# Tuning a nanobody against RsmD

The target is the 16S rRNA (guanine(966)-N(2))-methyltransferase RsmD from Acidaminococcaceae.

Target sequence: MRIITGRARGLQLTTPKNFDVRPTADRVKESVFSIIGSKIIGTQVLDLFAGTGNLGLESWSRGAEGITFIDESRESLRLVQANITKCKADKDCTVIKGNAVNIIERLYKQGKTFDFAFCDPPYNKGWIARIIHALNTYPVLNHGGYLVVERAIHEVVEEMPAAFELVRSEKYGETIVDFIYFNRENIISD

Starting nanobody, numbered sequentially rather than by an antibody scheme: QVQLVESGGALVQPGGSLRLSCAASGRTSSIDSMRWYRQAPGKEREWVAYIFSSSGKTLYEDSVKGRFTISRDDARNTVYLQMNSLKPEDTAVYYCAAGRKENGWYDLYWGQGTQVTVSS

Modelled complex:
């Protein structure tokens, strides 16, 4: 697992004890960031299920201005911090331990906003629907921002709130990546 | 593609009023929103107000709600920010921004900024 493009191009990320470098995973990341293109430059990025920090650090490497990493696992966040340091990205990164739904509410109350949110949760646990609901209630995404979801092919969210619009969906074997546009105009608020 | 020119920044006393303007030119036909942001020294740029082209709906950041009003003149492709009851903490460079959605993707265009200073 490596950084593909940008400031940290070619840097090997520290992974769990059982190193698992899969060509499909690197191919998926390369395709996702090819689709996003230069729109990542100068953005604030939220990595909701950080893992090793793979998606957030690729965003940083390609020119994102700031990255916030969230994970419940202390072991995952230790890896995230090690990889931030490896990339020399420390001043641009924030690491938060906690439940993604609770942290979204906290970030909202702090007035934080983001242009991209990556959501790569454990499959088939209903996380995607819970995250969409949290982002609709506590809209930390800027108008015109995107939620990028990695999911199992059968884990479909049937009814999204009006603020969320599926604009692109890409299949990689049994994995789907959804690109969901956020229209803050459609948030029902005071 | 889209060019934005802000004007109206000035030095004003606390409690004063100021009106900022942002003129849009170029390829303006697919602009879906106009926005004001501000950046105080040493702080991150923050949103202030939105106006949406299709609905005319407006949104305001909590600290300016009730004091600032965003409006537009469609004939002139111009957006205004009326700022009343100004406070020292409103001191910042104010940026106009325009959002345009095209081919499923969103682009944001920025002006150069105009300085607002609130002090006695």

Every structure and every effect on binding described here is computed, not measured.

## Step 1: Y50L and S54N

The starting design is the first reference. In its CDR2 loop, Tyr50 rests against target His143 and Ser54 hydrogen-bonds to target Glu185. For Y50L and S54N together, the predicted direction of binding is upward, and this variant becomes the reference.

Leu50 still meets His143, so that contact does not seem to need a ring. Asn54 only grazes Glu185, but binder Ser55 gains a backbone hydrogen bond to it. That bond may outweigh a new, presumably repulsive approach of binder Glu44 to target Glu65. Neither replacement can be credited alone.

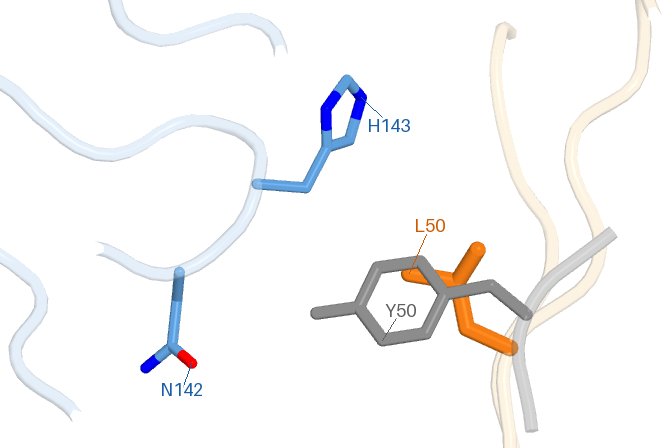
Y50L beside target Asn142 and His143, with the old side chain gray, the new one orange and target residues blue. Dashes in these pictures mark polar contacts in a single prediction; a bond that most other predictions lack is treated as absent in the text.

## Step 2: S55N

Binder Ser55, in CDR2, holds target Glu185 through both backbone and side-chain hydrogen bonds. With S55N, the modelled association seems to deteriorate sharply, and the reference stays.

The nanobody no longer has a reliable placement, so no new contacts can be read. Asparagine can also hydrogen-bond, but its longer amide may not fit a geometry suited to a short hydroxyl.

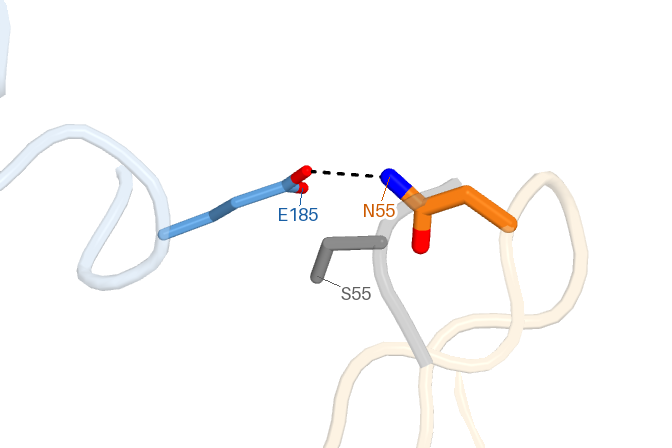
S55N beside target Glu185.

## Step 3: K101R

Binder Lys101, in CDR3, forms a salt bridge with target Glu165 and lies against target Tyr181. If K101R were made, predicted binding would probably be about the same, so the reference keeps lysine.

Arginine preserves both contacts, while binder Lys57 comes near the similarly charged target Arg184. Either long, positive side chain appears to serve at position 101.

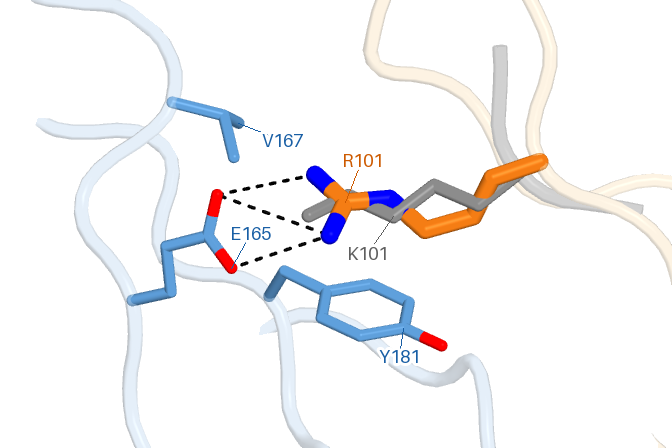
K101R with target Glu165, Val167 and Tyr181.

## Step 4: S33G

Binder Ser33, in CDR1, only brushes target His143. For S33G, predicted binding points steeply downward, and serine stays.

Gly33 makes no consistent target contact, and binder Tyr106 loses its packing against target Tyr146. So slight an original contact hardly explains the drop. Glycine may loosen CDR1 and indirectly disturb CDR3.

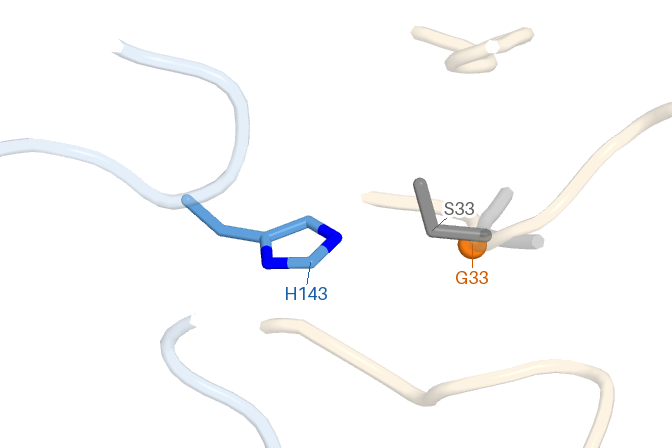
S33G beside target His143.

## Step 5: K101V

K101V puts a short, uncharged side chain in place of the binder lysine that reaches target Glu165 and Tyr181. With this replacement, the computed association seems to weaken, and the reference is unchanged.

Val101 still touches Tyr181 but cannot form the salt bridge. Since arginine is tolerated, charge or reach probably matters here.

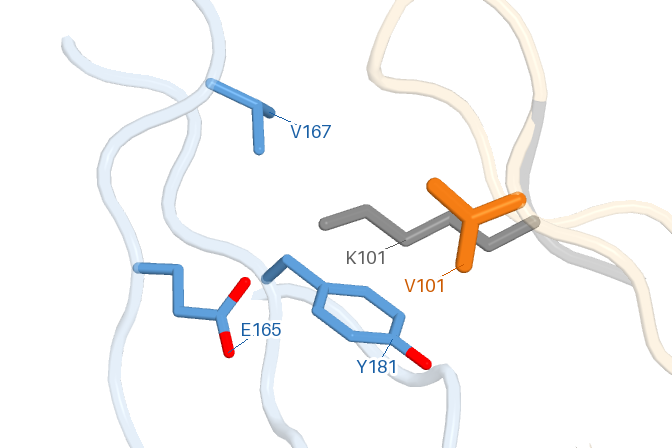
K101V with target Glu165, Val167 and Tyr181.

## Step 6: F52Q

Binder Phe52, in CDR2, sits against target His143 and Glu185. If F52Q were made, binding would be expected to suffer badly, so phenylalanine stays.

The model finds no convincing arrangement for the pair. A flexible, polar glutamine probably cannot replace the broad ring that spans two target loop residues.

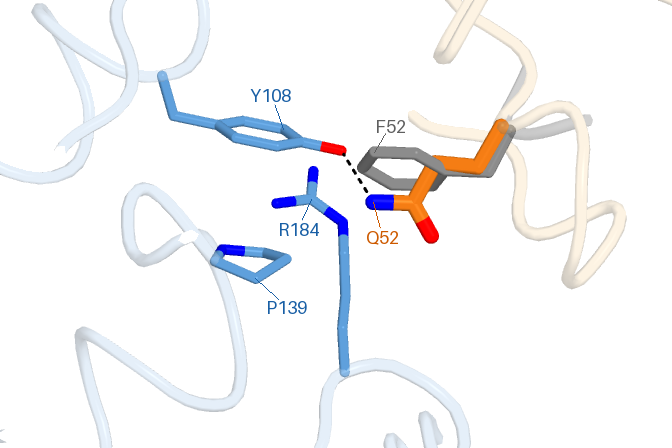
F52Q, with the reference overlaid on the variant, and target Tyr108, Pro139 and Arg184.

## Step 7: N54K and W105L

Binder Asn54 lightly touches target Glu185, while Trp105, in CDR3, nestles against the target's helical Ile35 and Lys39 and its strand residue Tyr146. For N54K with W105L, the predicted direction of binding is strongly downward, and neither is kept.

The binding position becomes uncertain. Leucine may fill too little of tryptophan's space, but the new lysine could also be responsible.

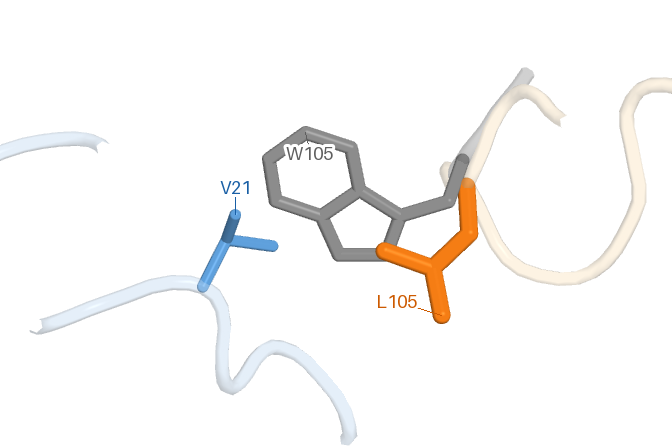
W105L, with the reference overlaid on the variant, and target Val21.

## Step 8: F52E

F52E puts an acid in place of the binder ring that covers target His143 and Glu185. With it, the modelled association seems to worsen greatly, and the reference stands.

No dependable contacts emerge. Repulsion from Glu185 is plausible, but neutral glutamine also fares badly, so loss of the phenyl ring is the simpler inference.

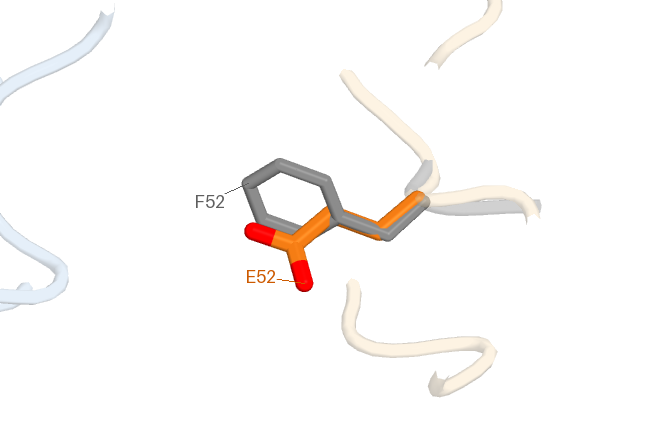
F52E, with the reference overlaid on the variant.

## Step 9: R35Q and G104A

Binder Arg35, in CDR1, hydrogen-bonds to the backbone of target His143. Binder Gly104, in CDR3, uses its own backbone to bond to target Tyr146. If R35Q and G104A were made, predicted binding would probably be severely compromised, so both are dropped.

The complex is too uncertain to interpret. Glutamine may fall short of arginine's reach, whereas alanine could in principle keep a backbone bond, but this step cannot separate their effects.

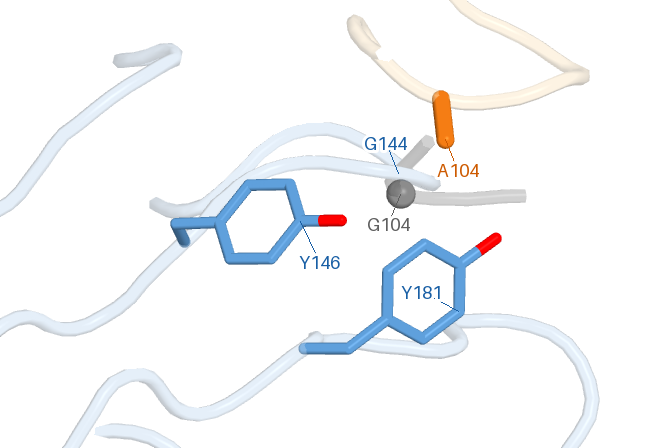
G104A, with the reference overlaid on the variant, and target Gly144, Tyr146 and Tyr181.

## Step 10: W105Y

Binder Trp105 leans on target Ile35, Lys39 and Tyr146. For W105Y alone, computed binding heads sharply downward, and tryptophan stays.

The variant lacks a well-defined position on the target. Aromatic character alone seems insufficient: this largely nonpolar patch may need the size and shape of tryptophan's double ring, which leucine also lacks.

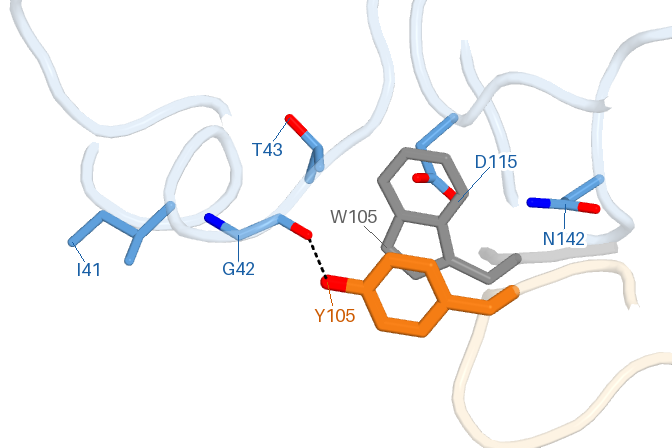
W105Y, with the reference overlaid on the variant, and target Ile41, Gly42, Thr43, Asp115 and Asn142.

## Step 11: S55N and K57P

In the binder's CDR2, Ser55 hydrogen-bonds to target Glu185, and Lys57 to the backbone of target Ile187. With S55N and K57P, the predicted association seems to deteriorate greatly, and neither is carried forward.

The docking is again unreliable. S55N already causes a large loss alone, so proline's effect is unknown, although it would remove lysine's amine and constrain the backbone.

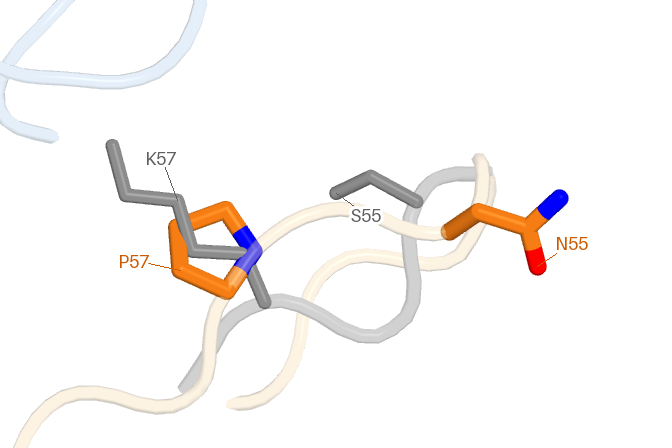
S55N and K57P, with the reference overlaid on the variant.

## Step 12: F52H and K101V

Binder Phe52 contacts target His143 and Glu185, and binder Lys101 contacts target Glu165 and Tyr181. If F52H and K101V were made, binding would be expected to weaken drastically, so the reference remains.

No trustworthy placement results. K101V alone costs less and keeps the nanobody in place, which suggests that the smaller, more polar histidine ring adds to the damage.

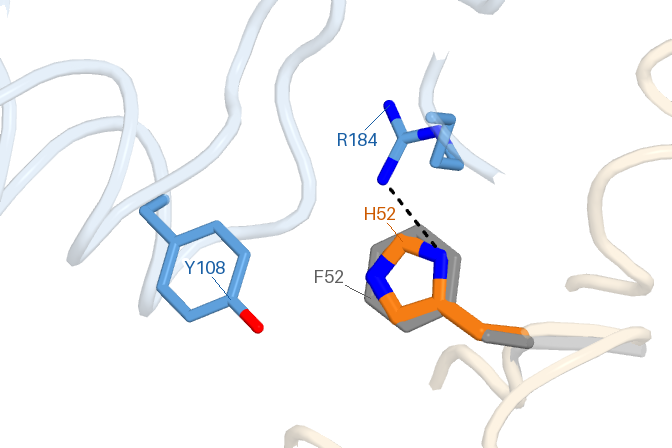
F52H, with the reference overlaid on the variant, and target Tyr108 and Arg184.

## Step 13: D32P

Binder Asp32, in CDR1, hydrogen-bonds to target His143. For D32P, the predicted direction of binding is far downward, and aspartate stays.

The model cannot settle on an interface. Proline's side chain cannot make that hydrogen bond, a likely cause, and its ring may also distort the loop.

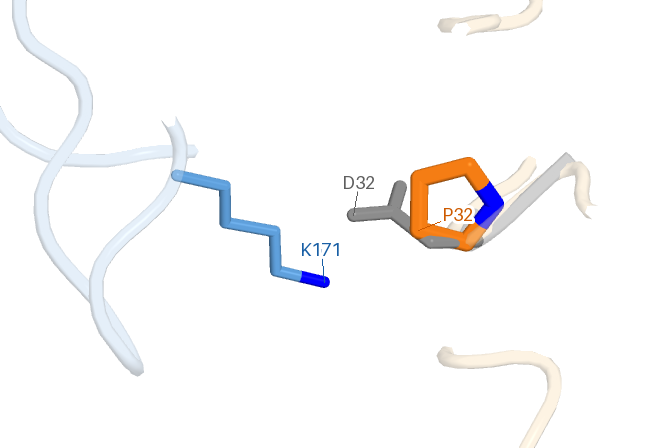
D32P, with the reference overlaid on the variant, and target Lys171.

## Step 14: G104L

Binder Gly104 bonds to target Tyr146 through its backbone. With G104L, the modelled association seems to improve, and this variant becomes the reference.

Leu104 keeps the backbone bond and adds packing against target Val167 and Arg168, while binder Trp105 now also reaches target Phe116. Leucine probably covers strand surface that glycine leaves bare. Glycine is evidently dispensable, which casts suspicion on R35Q in step 9 without proving it responsible.

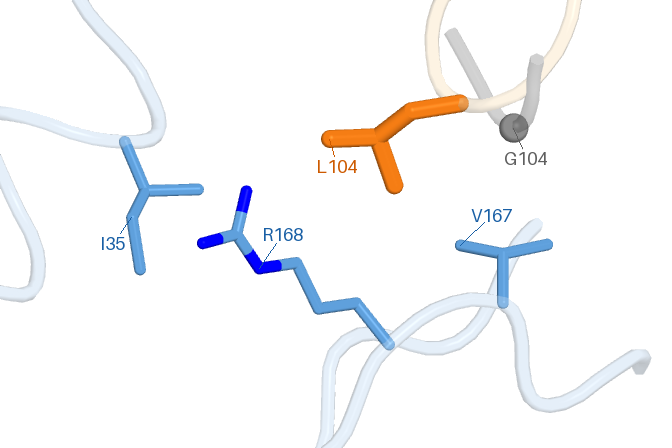
G104L with target Ile35, Val167 and Arg168.

## Step 15: D32S

In the new reference, binder Asp32 still hydrogen-bonds to target His143. If D32S were made, predicted binding would probably be heavily compromised, so it is not kept.

The nanobody's placement becomes doubtful. Serine lacks proline's rigidity yet also fares badly, suggesting that aspartate's charge or reach is what matters.

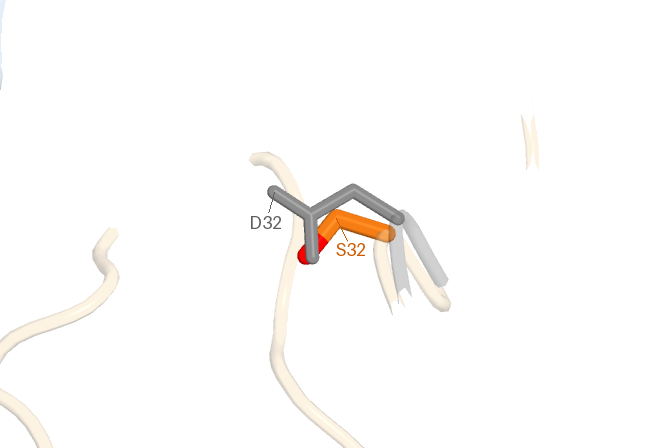
D32S, with the reference overlaid on the variant.

## The resulting design

The best design carries Y50L, S54N and G104L. It is predicted to bind far better than the start, with moderate confidence in its modelled interface.

Final sequence: QVQLVESGGALVQPGGSLRLSCAASGRTSSIDSMRWYRQAPGKEREWVALIFSNSGKTLYEDSVKGRFTISRDDARNTVYLQMNSLKPEDTAVYYCAAGRKENLWYDLYWGQGTQVTVSS

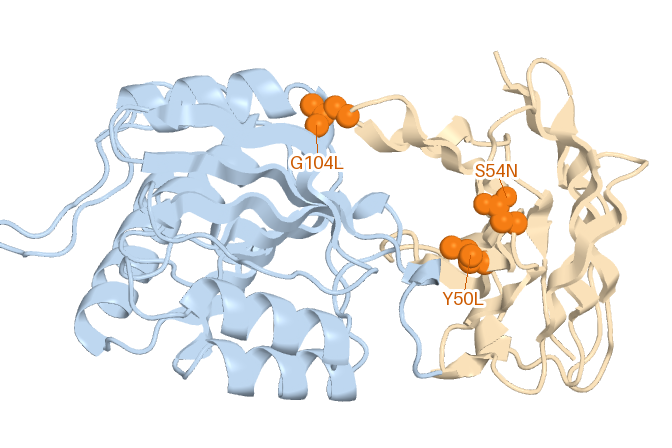
The final complex, with the target pale blue, the binder pale orange and side chains that differ from the start as orange spheres.

## What this target wants

The predictions favor a binder that surrounds target His143, with hydrogen bonds from Asp32 and Arg35 and packing from Leu50, Phe52 and Tyr106. Near the target's C-terminus, they favor a small hydroxyl at binder position 55 for Glu185, while binder Lys57 and Leu59 meet target Ile187 and Arg184.

In CDR3, they favor hydrophobic bulk: leucine at 104 against target Val167 and Arg168, and tryptophan at 105 against target Ile35, Ile36, Lys39, Phe116 and Tyr146. The binder backbone at 104 and 106 bonds to Tyr146, and binder Asp107 pairs with Lys39. A long, positive side chain is preferred at binder position 101, although the final model shows only its packing against target Tyr181, without the salt bridge.

The predictions argue against polar substitutes for binder Phe52, smaller ones for Trp105, asparagine at 55, glycine at 33 and loss of the acid at 32. They favor adding packing where there is room while preserving the hydrogen bonds around target His143 and Tyr146.